# Edits to a minibinder against a bacterial DUF2493 domain-containing protein

The target was a bacterial DUF2493 domain-containing protein.

Target sequence: MIIFFNGGLFLKILVSGSRYYKNYRKILSFLTRMKQKHSEVIVVEGGARGADTLARKACEKLNIKCKEYNANWEKYGRAAGPIRNQQMLDDNDDIEIVAIFHEELNKSKGTKDMLKRARKANKEIVKFN

Starting binder sequence: QEVLLTFLEFILIADEMSPDMSDETLDKLLDRVQEAVREHGGKMTMKDFMKVYDKFMEEERQQ

Here is the predicted structure of the unmutated complex.
């Protein structure tokens, strides 16, 4: 059987993390290395402050397609974050890596929720401080 | 140097060379580097990068 290559393989990464995460360089370096290894990278992120916003900024610098899923706080209140987190996974079953950027994981309910869902979906998880 | 490098490689190089640079200043440097790489047809040498870097750092010191 001949294996065909149609050009670059893409990698889809879900980025999540603390709303207080400040280490833009860690996110930028991670995504740069992923783009070096894969011809096309797509990032999915949740539109929150902190890690999500820094990931979007890094994607703009790197010319990486970024799919943003904003929580609807007005409609769902405190359930909006978990609903959005599940929507990202449901809409993107081809996510290969969930990258979690946090300083204190135990202090972020949203980040812990995303981690729990990623584990249930059997995704590869990488964590950064 | 004769080895041609891409913008992605220079992102990593600039980050490693300037660990204390603020995110805002790094972003400005990377914009300048990206423009220079584009002007060189998508790749440039480390020597070309250092000219951009040194000029940028001199300009930052004078602010």
């Amino acid at each position: 059987m001949i294996i065909f290559f149609n050009g670059g393989l893409f990698l889809k990464i879900l980025v999540s993390g603390s709303r207080y995460y400040k280490n833009y360089r860690k996110i930028l370096s991670f995504l740069t290395r992923m783009k070096q290894k894969h011809s096309e990278v797509i990032v999915v992120e949740g539109g929150a402050r902190g890690a999500d916003t820094l990931a979007r900024k890094a994607c703009e610098k790197l010319n990486i397609k970024c799919k943003e899923y904003n929580a609807n706080w007005e409609k769902y209140g405190r359930a909006a974050g978990p609903i959005r987190n599940q929507q990202m996974l449901d809409d993107n079953d081809d996510i290969e890596i969930v990258a979690i950027f946090h300083e204190e994981l135990n202090k972020s309910k949203g980040t812990k929720d995303m981690l729990k869902r990623a584990r249930k979906a059997n995704k590869e998880i990488v964590k950064f401080n | 140097q004769e080895v041609l490098l891409t913008f992605l490689e220079f992102i990593l190089i600039a980050d490693e060379m300037s660990p204390d640079m603020s995110d805002e200043t790094l972003d400005k440097l990377l914009d300048r580097v990206q423009e220079a790489v584009r002007e060189h047809g998508g790749k440039m040498t480390m020597k070309d990068f250092m000219k951009v870097y040194d000029k940028f750092m001199e300009e930052e010191r004078q602010q």

All structures and outcomes were predicted by computation, and none was measured in an assay.

## 1. p.Ser18Ala and p.Asp27Asn

Editing the starting binder with p.Ser18Ala and p.Asp27Asn was predicted to weaken binding greatly. Binder Ser18, in a loop, had made a backbone hydrogen bond with target Arg25, while Asp27 in helix 2 had a backbone hydrogen bond and a salt bridge with target Lys61. The mutant could not be placed reliably, leaving the cause unresolved, and the starting binder remained the working design.

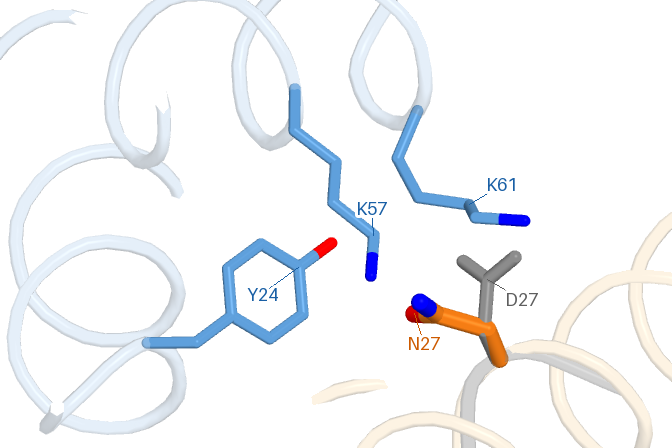
Edit p.Asp27Asn, overlaid on the earlier pose near target Tyr24, Lys57 and Lys61, with the old side chain gray, the new one orange and target residues blue. Here and below, any dashes link polar atoms that lie close in one sampled model; the text follows the consensus of the predictions, so the two can differ.

## 2. p.Glu16Trp and p.Pro19Arg

The pair p.Glu16Trp and p.Pro19Arg was predicted to be tolerated, but was not kept. Binder position 16 in helix 1 had no steady target contact with either side chain. Loop residue Arg19 only grazed target Arg25, where proline had made a backbone hydrogen bond. New hydrogen bonds from binder Ser18 and Ser22 to that arginine may have offset this loss and that of the bond between binder Asp15 and target Ser29.

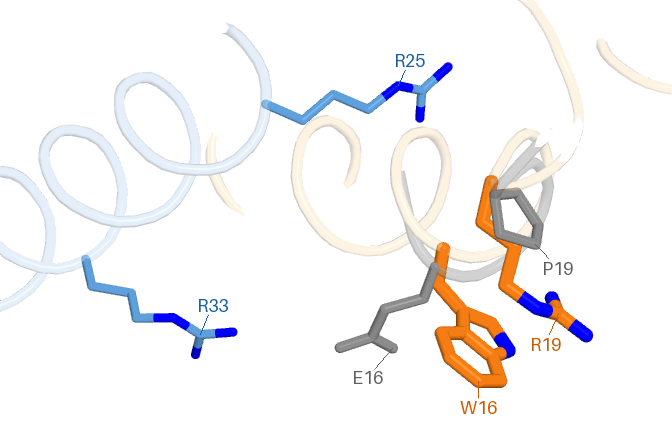
Edits p.Pro19Arg and p.Glu16Trp, with target Arg25 and Arg33.

## 3. p.Leu30Phe and p.Asp31Ser

Together, p.Leu30Phe and p.Asp31Ser were computed to be highly unfavorable. Both helix 2 positions had engaged target Lys61, the leucine by packing and the aspartate through a salt bridge. No dependable complex emerged. Added bulk, lost charge or both may have disrupted the fit around the lysine.

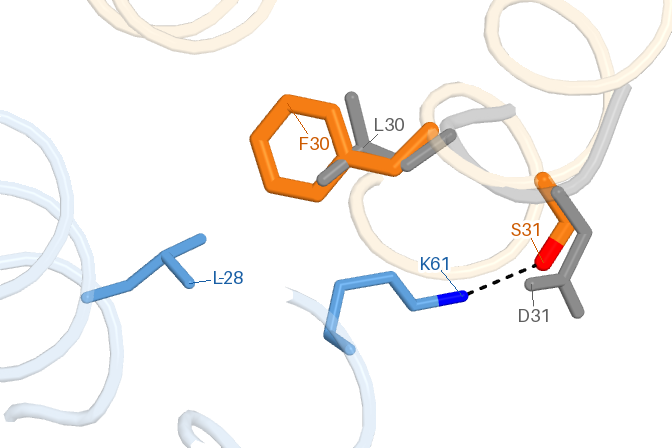
Edits p.Leu30Phe and p.Asp31Ser, with target Leu28 and Lys61.

## 4. p.Ile11Thr and p.Ser22Pro

The mutant carrying p.Ile11Thr and p.Ser22Pro was a poorer predicted binder. In helix 1, Thr11 still lay against target Leu28 and Thr32, but brought a hydroxyl to a largely nonpolar contact. Binder loop position 22 had no steady contact before or after, although proline could have constrained the backbone. Binder Asp15 lost its hydrogen bond to target Ser29, and binder Asp27 exchanged its salt bridge for packing against target Tyr24.

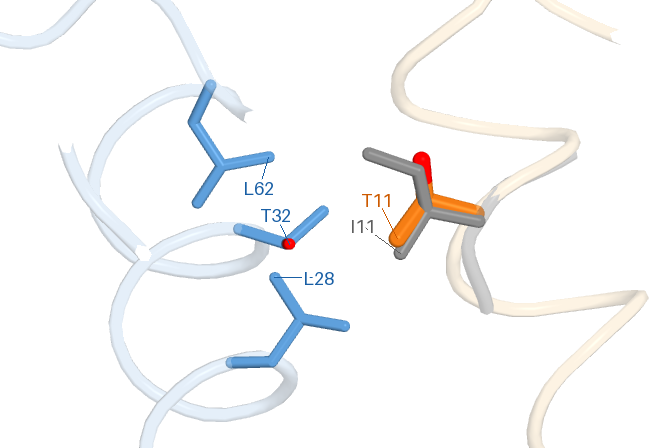
Edit p.Ile11Thr, with target Leu28, Thr32 and Leu62.

## 5. p.Ile11Val and p.Leu26Phe

Combining p.Ile11Val with p.Leu26Phe was predicted to strengthen binding, and this mutant became the working design. Binder Val11 preserved the contacts with target Leu28 and Thr32. In helix 2, Phe26 kept the leucine's contact with target Arg25 and also reached target Leu28. This wider nonpolar coverage may have outweighed the loss of binder Pro19's backbone hydrogen bond and the salt bridge of binder Asp27, which now rested against target Tyr24.

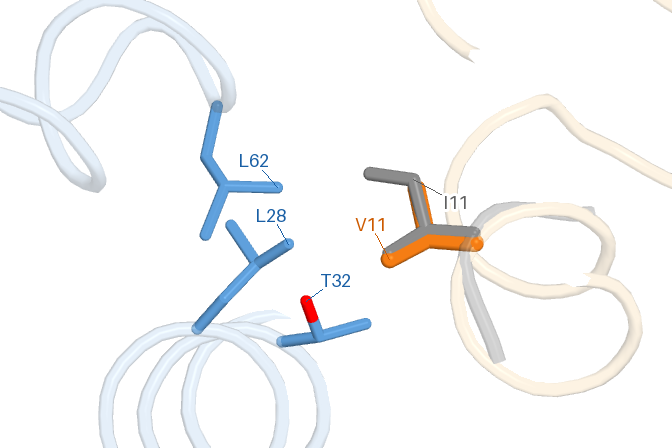
Edit p.Ile11Val, with target Leu28, Thr32 and Leu62.

## 6. p.Met21Trp and p.Phe26Trp

Introducing p.Met21Trp and p.Phe26Trp was predicted to be severely damaging. Binder Met21 had tied the loop to target Arg25 through a backbone hydrogen bond, and Phe26 had covered target Arg25 and Leu28. Two tryptophans may have crowded this region, but the mutant's placement was too uncertain to tell.

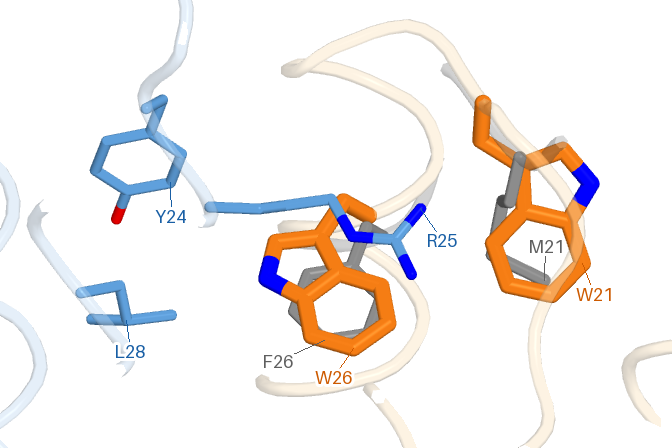
Edits p.Phe26Trp and p.Met21Trp, with target Tyr24, Arg25 and Leu28.

## 7. p.Leu8Gln, p.Asp23Tyr and p.Leu30Asp

The edits p.Leu8Gln, p.Asp23Tyr and p.Leu30Asp were predicted to diminish binding sharply. Binder Leu8 in helix 1 had nestled against target Thr32, Lys35 and Gln36, while Asp23 and Leu30 in helix 2 met target Tyr24 and Lys61, respectively. No reliable arrangement was found. Making both leucines polar plausibly cost hydrophobic packing, though the tyrosine may also have contributed.

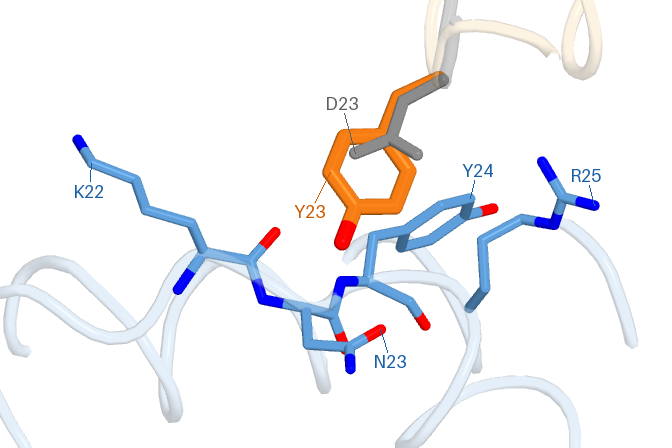
Edit p.Asp23Tyr, overlaid on the earlier pose near target Lys22, Asn23, Tyr24 and Arg25.

## 8. p.Leu8Val and p.Asp23Ser

With p.Leu8Val and p.Asp23Ser, the mutant was a much poorer predicted binder. Binder Val8 reached target Lys35 but no longer Thr32 or Gln36, and binder Leu12 lost contact with target Ser29. Binder Ser23 still met target Tyr24, and binder Asp27 regained its salt bridge. The lost packing suggested that valine was too short, although its effect was not isolated.

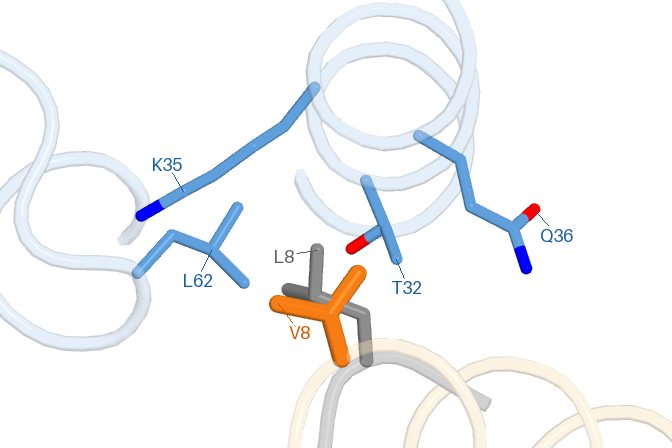
Edit p.Leu8Val, with target Thr32, Lys35, Gln36 and Leu62.

## 9. p.Asp27Glu and p.Leu30Tyr

The combination of p.Asp27Glu and p.Leu30Tyr was computed to be strongly unfavorable. Binder Glu27 retained contacts with target Tyr24 and Lys61, while Tyr30 added contacts with target Leu28 and Leu62 and a hydrogen bond to target Thr32. However, binder Leu8 left target Lys35 and Gln36 for Arg33, and binder Val11 lost target Leu28. The larger ring may have won its contacts by displacing helix 1.

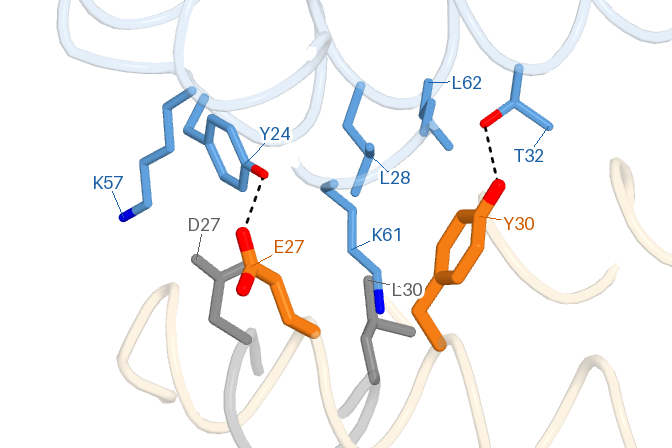
Edits p.Asp27Glu and p.Leu30Tyr, with target Tyr24, Leu28, Thr32, Lys61 and Leu62.

## 10. p.Leu8Gln and p.Asp15Trp

Pairing p.Leu8Gln with p.Asp15Trp was predicted to weaken binding drastically. In helix 1, Asp15 had formed a salt bridge with target Arg25 and a hydrogen bond with target Ser29. The mutant could not be positioned with confidence, so the bulk of tryptophan could not be separated from the loss of binder Leu8 as a cause.

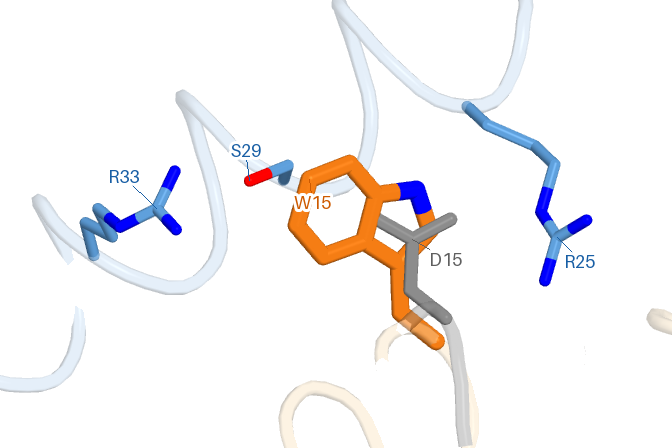
Edit p.Asp15Trp, with target Arg25, Ser29 and Arg33.

## 11. p.Val11Tyr and p.Asp27Asn

The edits p.Val11Tyr and p.Asp27Asn were predicted to be very damaging, and yielded no trustworthy complex. Tyrosine may have been too large for the space binder Val11 occupied beside target Leu28 and Thr32. Asparagine also removed a negative charge near target Lys61, as in mutant 1, so either edit could have been responsible.

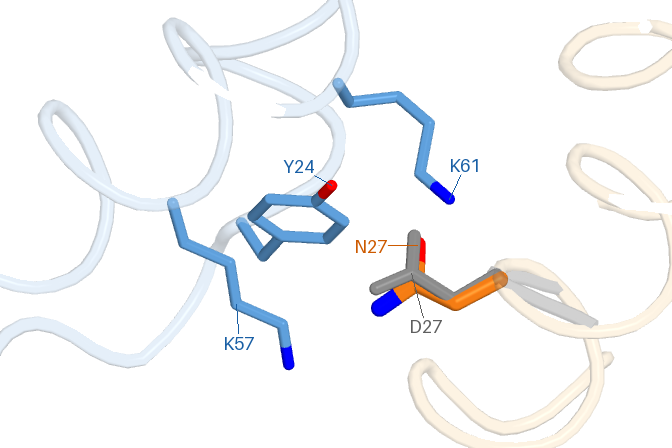
Edit p.Asp27Asn, overlaid on the earlier pose near target Tyr24, Lys57 and Lys61.

## 12. p.Met21Glu and p.Phe26Asp

Introducing p.Met21Glu and p.Phe26Asp was predicted to diminish binding greatly. Both binder positions had contacted target Arg25, yet placing acids there left the binding mode undefined. Aspartate probably could not replace the phenyl ring against target Leu28, and glutamate may have unsettled the loop.

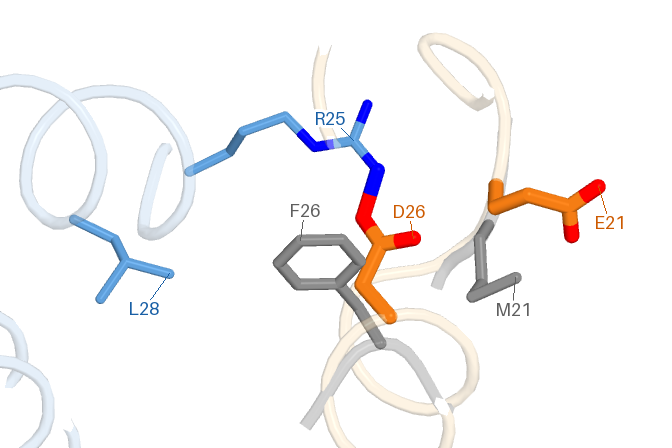
Edits p.Phe26Asp and p.Met21Glu, with target Arg25 and Leu28.

## 13. p.Asp15Ile and p.Asp20Gly

Together, p.Asp15Ile and p.Asp20Gly were predicted to boost binding, and both entered the working design. Binder Ile15 gave up the aspartate's salt bridge and hydrogen bond but lay across target Arg25, Leu28 and Ser29. Loop position 20 had no steady contact in either form, while binder Ser18 gained a hydrogen bond to target Arg25. Nonpolar packing may have been worth more than the polar pairs, though glycine could also have helped the loop settle.

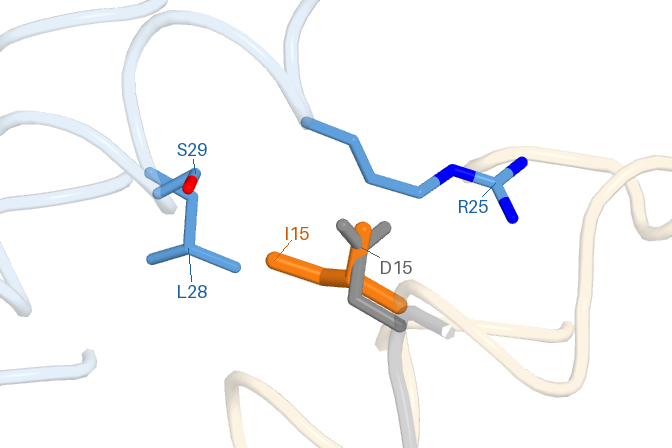
Edit p.Asp15Ile, with target Arg25, Leu28 and Ser29.

## 14. p.Phe7Gln and p.Val11Leu

The mutant bearing p.Phe7Gln and p.Val11Leu was a far poorer predicted binder. In helix 1, Gln7 lost the phenylalanine's contact with target Lys61. Binder Leu11 merely brushed target Thr32 and Leu62, whereas valine had fitted against target Leu28 and Thr32, suggesting that shape mattered as well as hydrophobicity. A new hydrogen bond from binder Gln34 to the backbone of target Lys61 did not compensate.

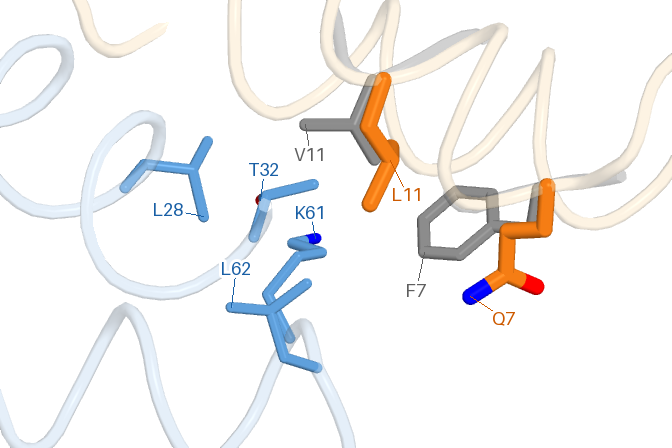
Edits p.Val11Leu and p.Phe7Gln, with target Leu28, Thr32, Lys61 and Leu62.

## 15. p.Phe26Ile and p.Leu30Val

The pair p.Phe26Ile and p.Leu30Val was computed to be highly unfavorable. Binder Phe26 had by now spanned target Tyr24, Arg25 and Leu28, but isoleucine reached only the tyrosine. Binder Val30 still met target Lys61. Target Arg25 also lost a hydrogen bond from binder Ser18 and a salt bridge from binder Asp23, so the ring may have helped organize the contacts around it.

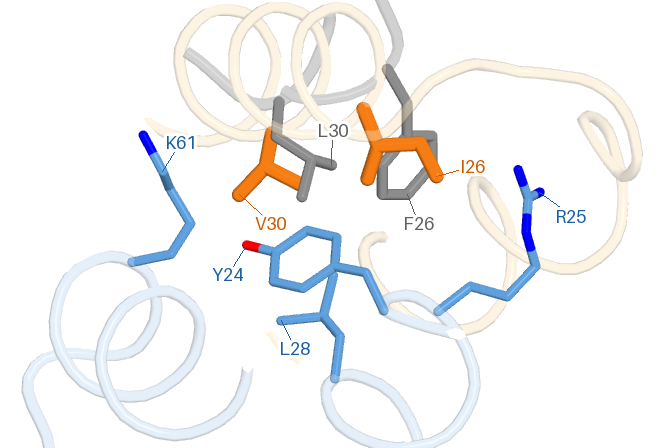
Edits p.Phe26Ile and p.Leu30Val, with target Tyr24, Arg25, Leu28 and Lys61.

## 16. p.Ser18Gly, p.Met44Ile and p.Lys47Ser

The edits p.Ser18Gly, p.Met44Ile and p.Lys47Ser were predicted to be tolerated, and the working design stayed unchanged. Binder Gly18 lost the serine's hydrogen bonds to target Arg25, and binder Phe26 lost target Leu28. New backbone hydrogen bonds, from binder Pro19 and Asp27 to target Arg25 and Lys61 respectively, may have compensated. Binder positions 44, in a loop, and 47, in helix 3, had no steady target contact before or after.

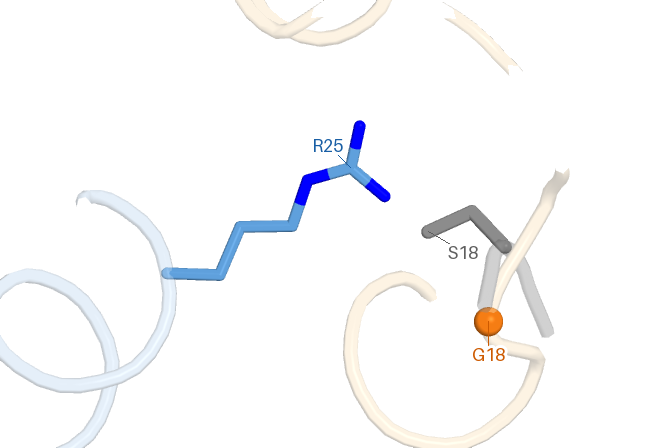
Edit p.Ser18Gly, with target Arg25.

## 17. p.Met21Arg and p.Ser22Ala

Combining p.Met21Arg with p.Ser22Ala was predicted to weaken binding severely, with no reliable placement. In the binder loop, Met21 had made a backbone hydrogen bond with target Arg25, which binder Ser22 only skimmed. Charge repulsion was possible, but tryptophan and glutamate at position 21 had accompanied similar losses. Methionine may therefore have supported the loop's shape, although it was never edited alone.

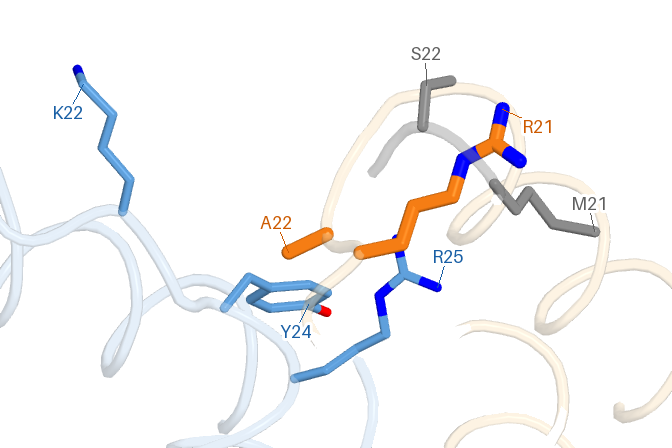
Edits p.Met21Arg and p.Ser22Ala, overlaid on the earlier pose near target Lys22, Tyr24 and Arg25.

## 18. p.Val3Pro, p.Glu9Asp and p.Asp27Glu

The edits p.Val3Pro, p.Glu9Asp and p.Asp27Glu were predicted to be advantageous and were carried forward. Binder loop position 3 still made no steady contact. In helix 1, Asp9 formed a hydrogen bond with target Gln36, which glutamate had scarcely reached. Binder Glu27 kept the aspartate's salt bridge to target Lys61 and added packing and a hydrogen bond with target Tyr24, perhaps through its extra length. No edit was isolated, but the result pointed to p.Leu30Tyr as the likelier liability in mutant 9.

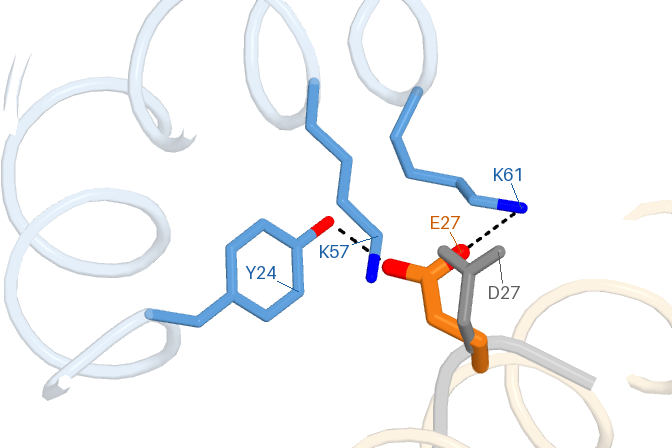
Edit p.Asp27Glu, with target Tyr24, Lys57 and Lys61.

## 19. p.Lys55Glu and p.Met57Val

Together, p.Lys55Glu and p.Met57Val were computed to be roughly neutral and were not retained. Neither helix 3 position steadily contacted the target in either form. Elsewhere, binder Ser22 gained a backbone hydrogen bond with target Arg25, while binder Phe7 and Phe26 lost target Lys61 and Tyr24, respectively. The edited positions offered no direct explanation for these shifts.

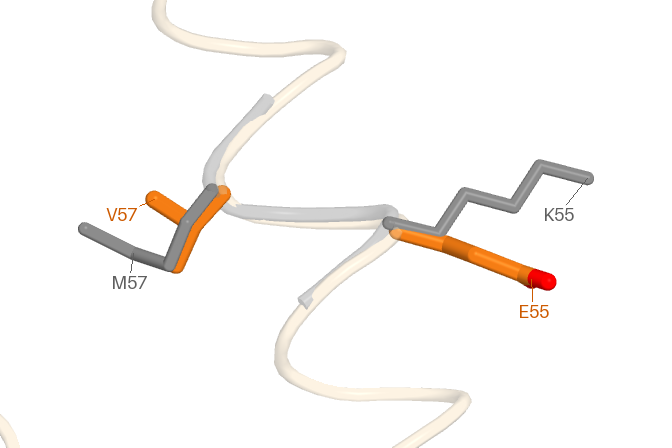
Edits p.Lys55Glu and p.Met57Val, with no target residue close enough to be drawn.

## The resulting design and the target's preferences

Mutant 18 was the best design overall and a far better predicted binder than the start, with a confidently modelled interface. It carried p.Val3Pro, p.Glu9Asp, p.Ile11Val, p.Asp15Ile, p.Asp20Gly, p.Leu26Phe and p.Asp27Glu.

Final binder sequence: QEPLLTFLDFVLIAIEMSPGMSDETFEKLLDRVQEAVREHGGKMTMKDFMKVYDKFMEEERQQ

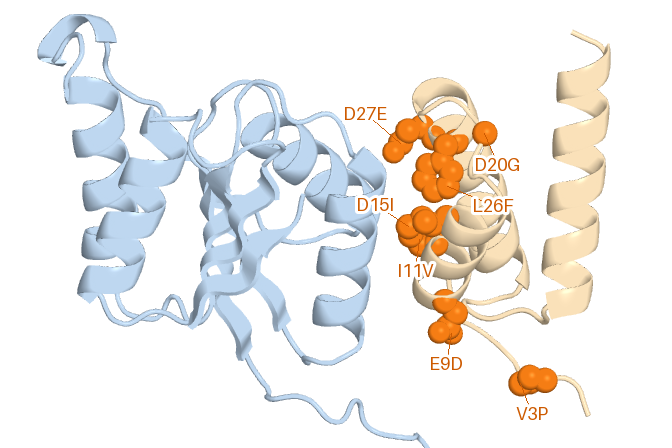
The whole final complex, with the target pale blue, the binder pale orange and side chains that differ from the start as orange spheres.

The predictions favored a closely fitted nonpolar face against the target helix running through Arg25, Leu28, Ser29, Thr32 and Gln36. On the binder, this meant leucine at positions 8 and 12 (the latter never varied), compact valine at 11, isoleucine at 15 and phenylalanine at 26. Positions 11, 15 and 26 converged on target Leu28, while binder Phe7 and Leu30 lay against target Lys61.

Around this face, the favored design offered polar partners. Binder Asp23 paired with target Arg25, which also formed hydrogen bonds with the binder loop at Met21 and the more replaceable Ser18. Binder Glu27 and Asp31 paired with target Lys61, the glutamate also reaching target Tyr24, and binder Asp9 bonded to target Gln36.

Because edits always came in groups, preferences at single positions remained inferences. The predictions disfavored mutants with polar replacements at binder positions 7, 8, 11, 26 or 30, smaller side chains at 8, 26 or 30, leucine at 11, loss of the acids at 23, 27 or 31, or replacement of Met21. They also disfavored oversized rings at 11, 15, 26 and 30, even where a ring added contacts of its own.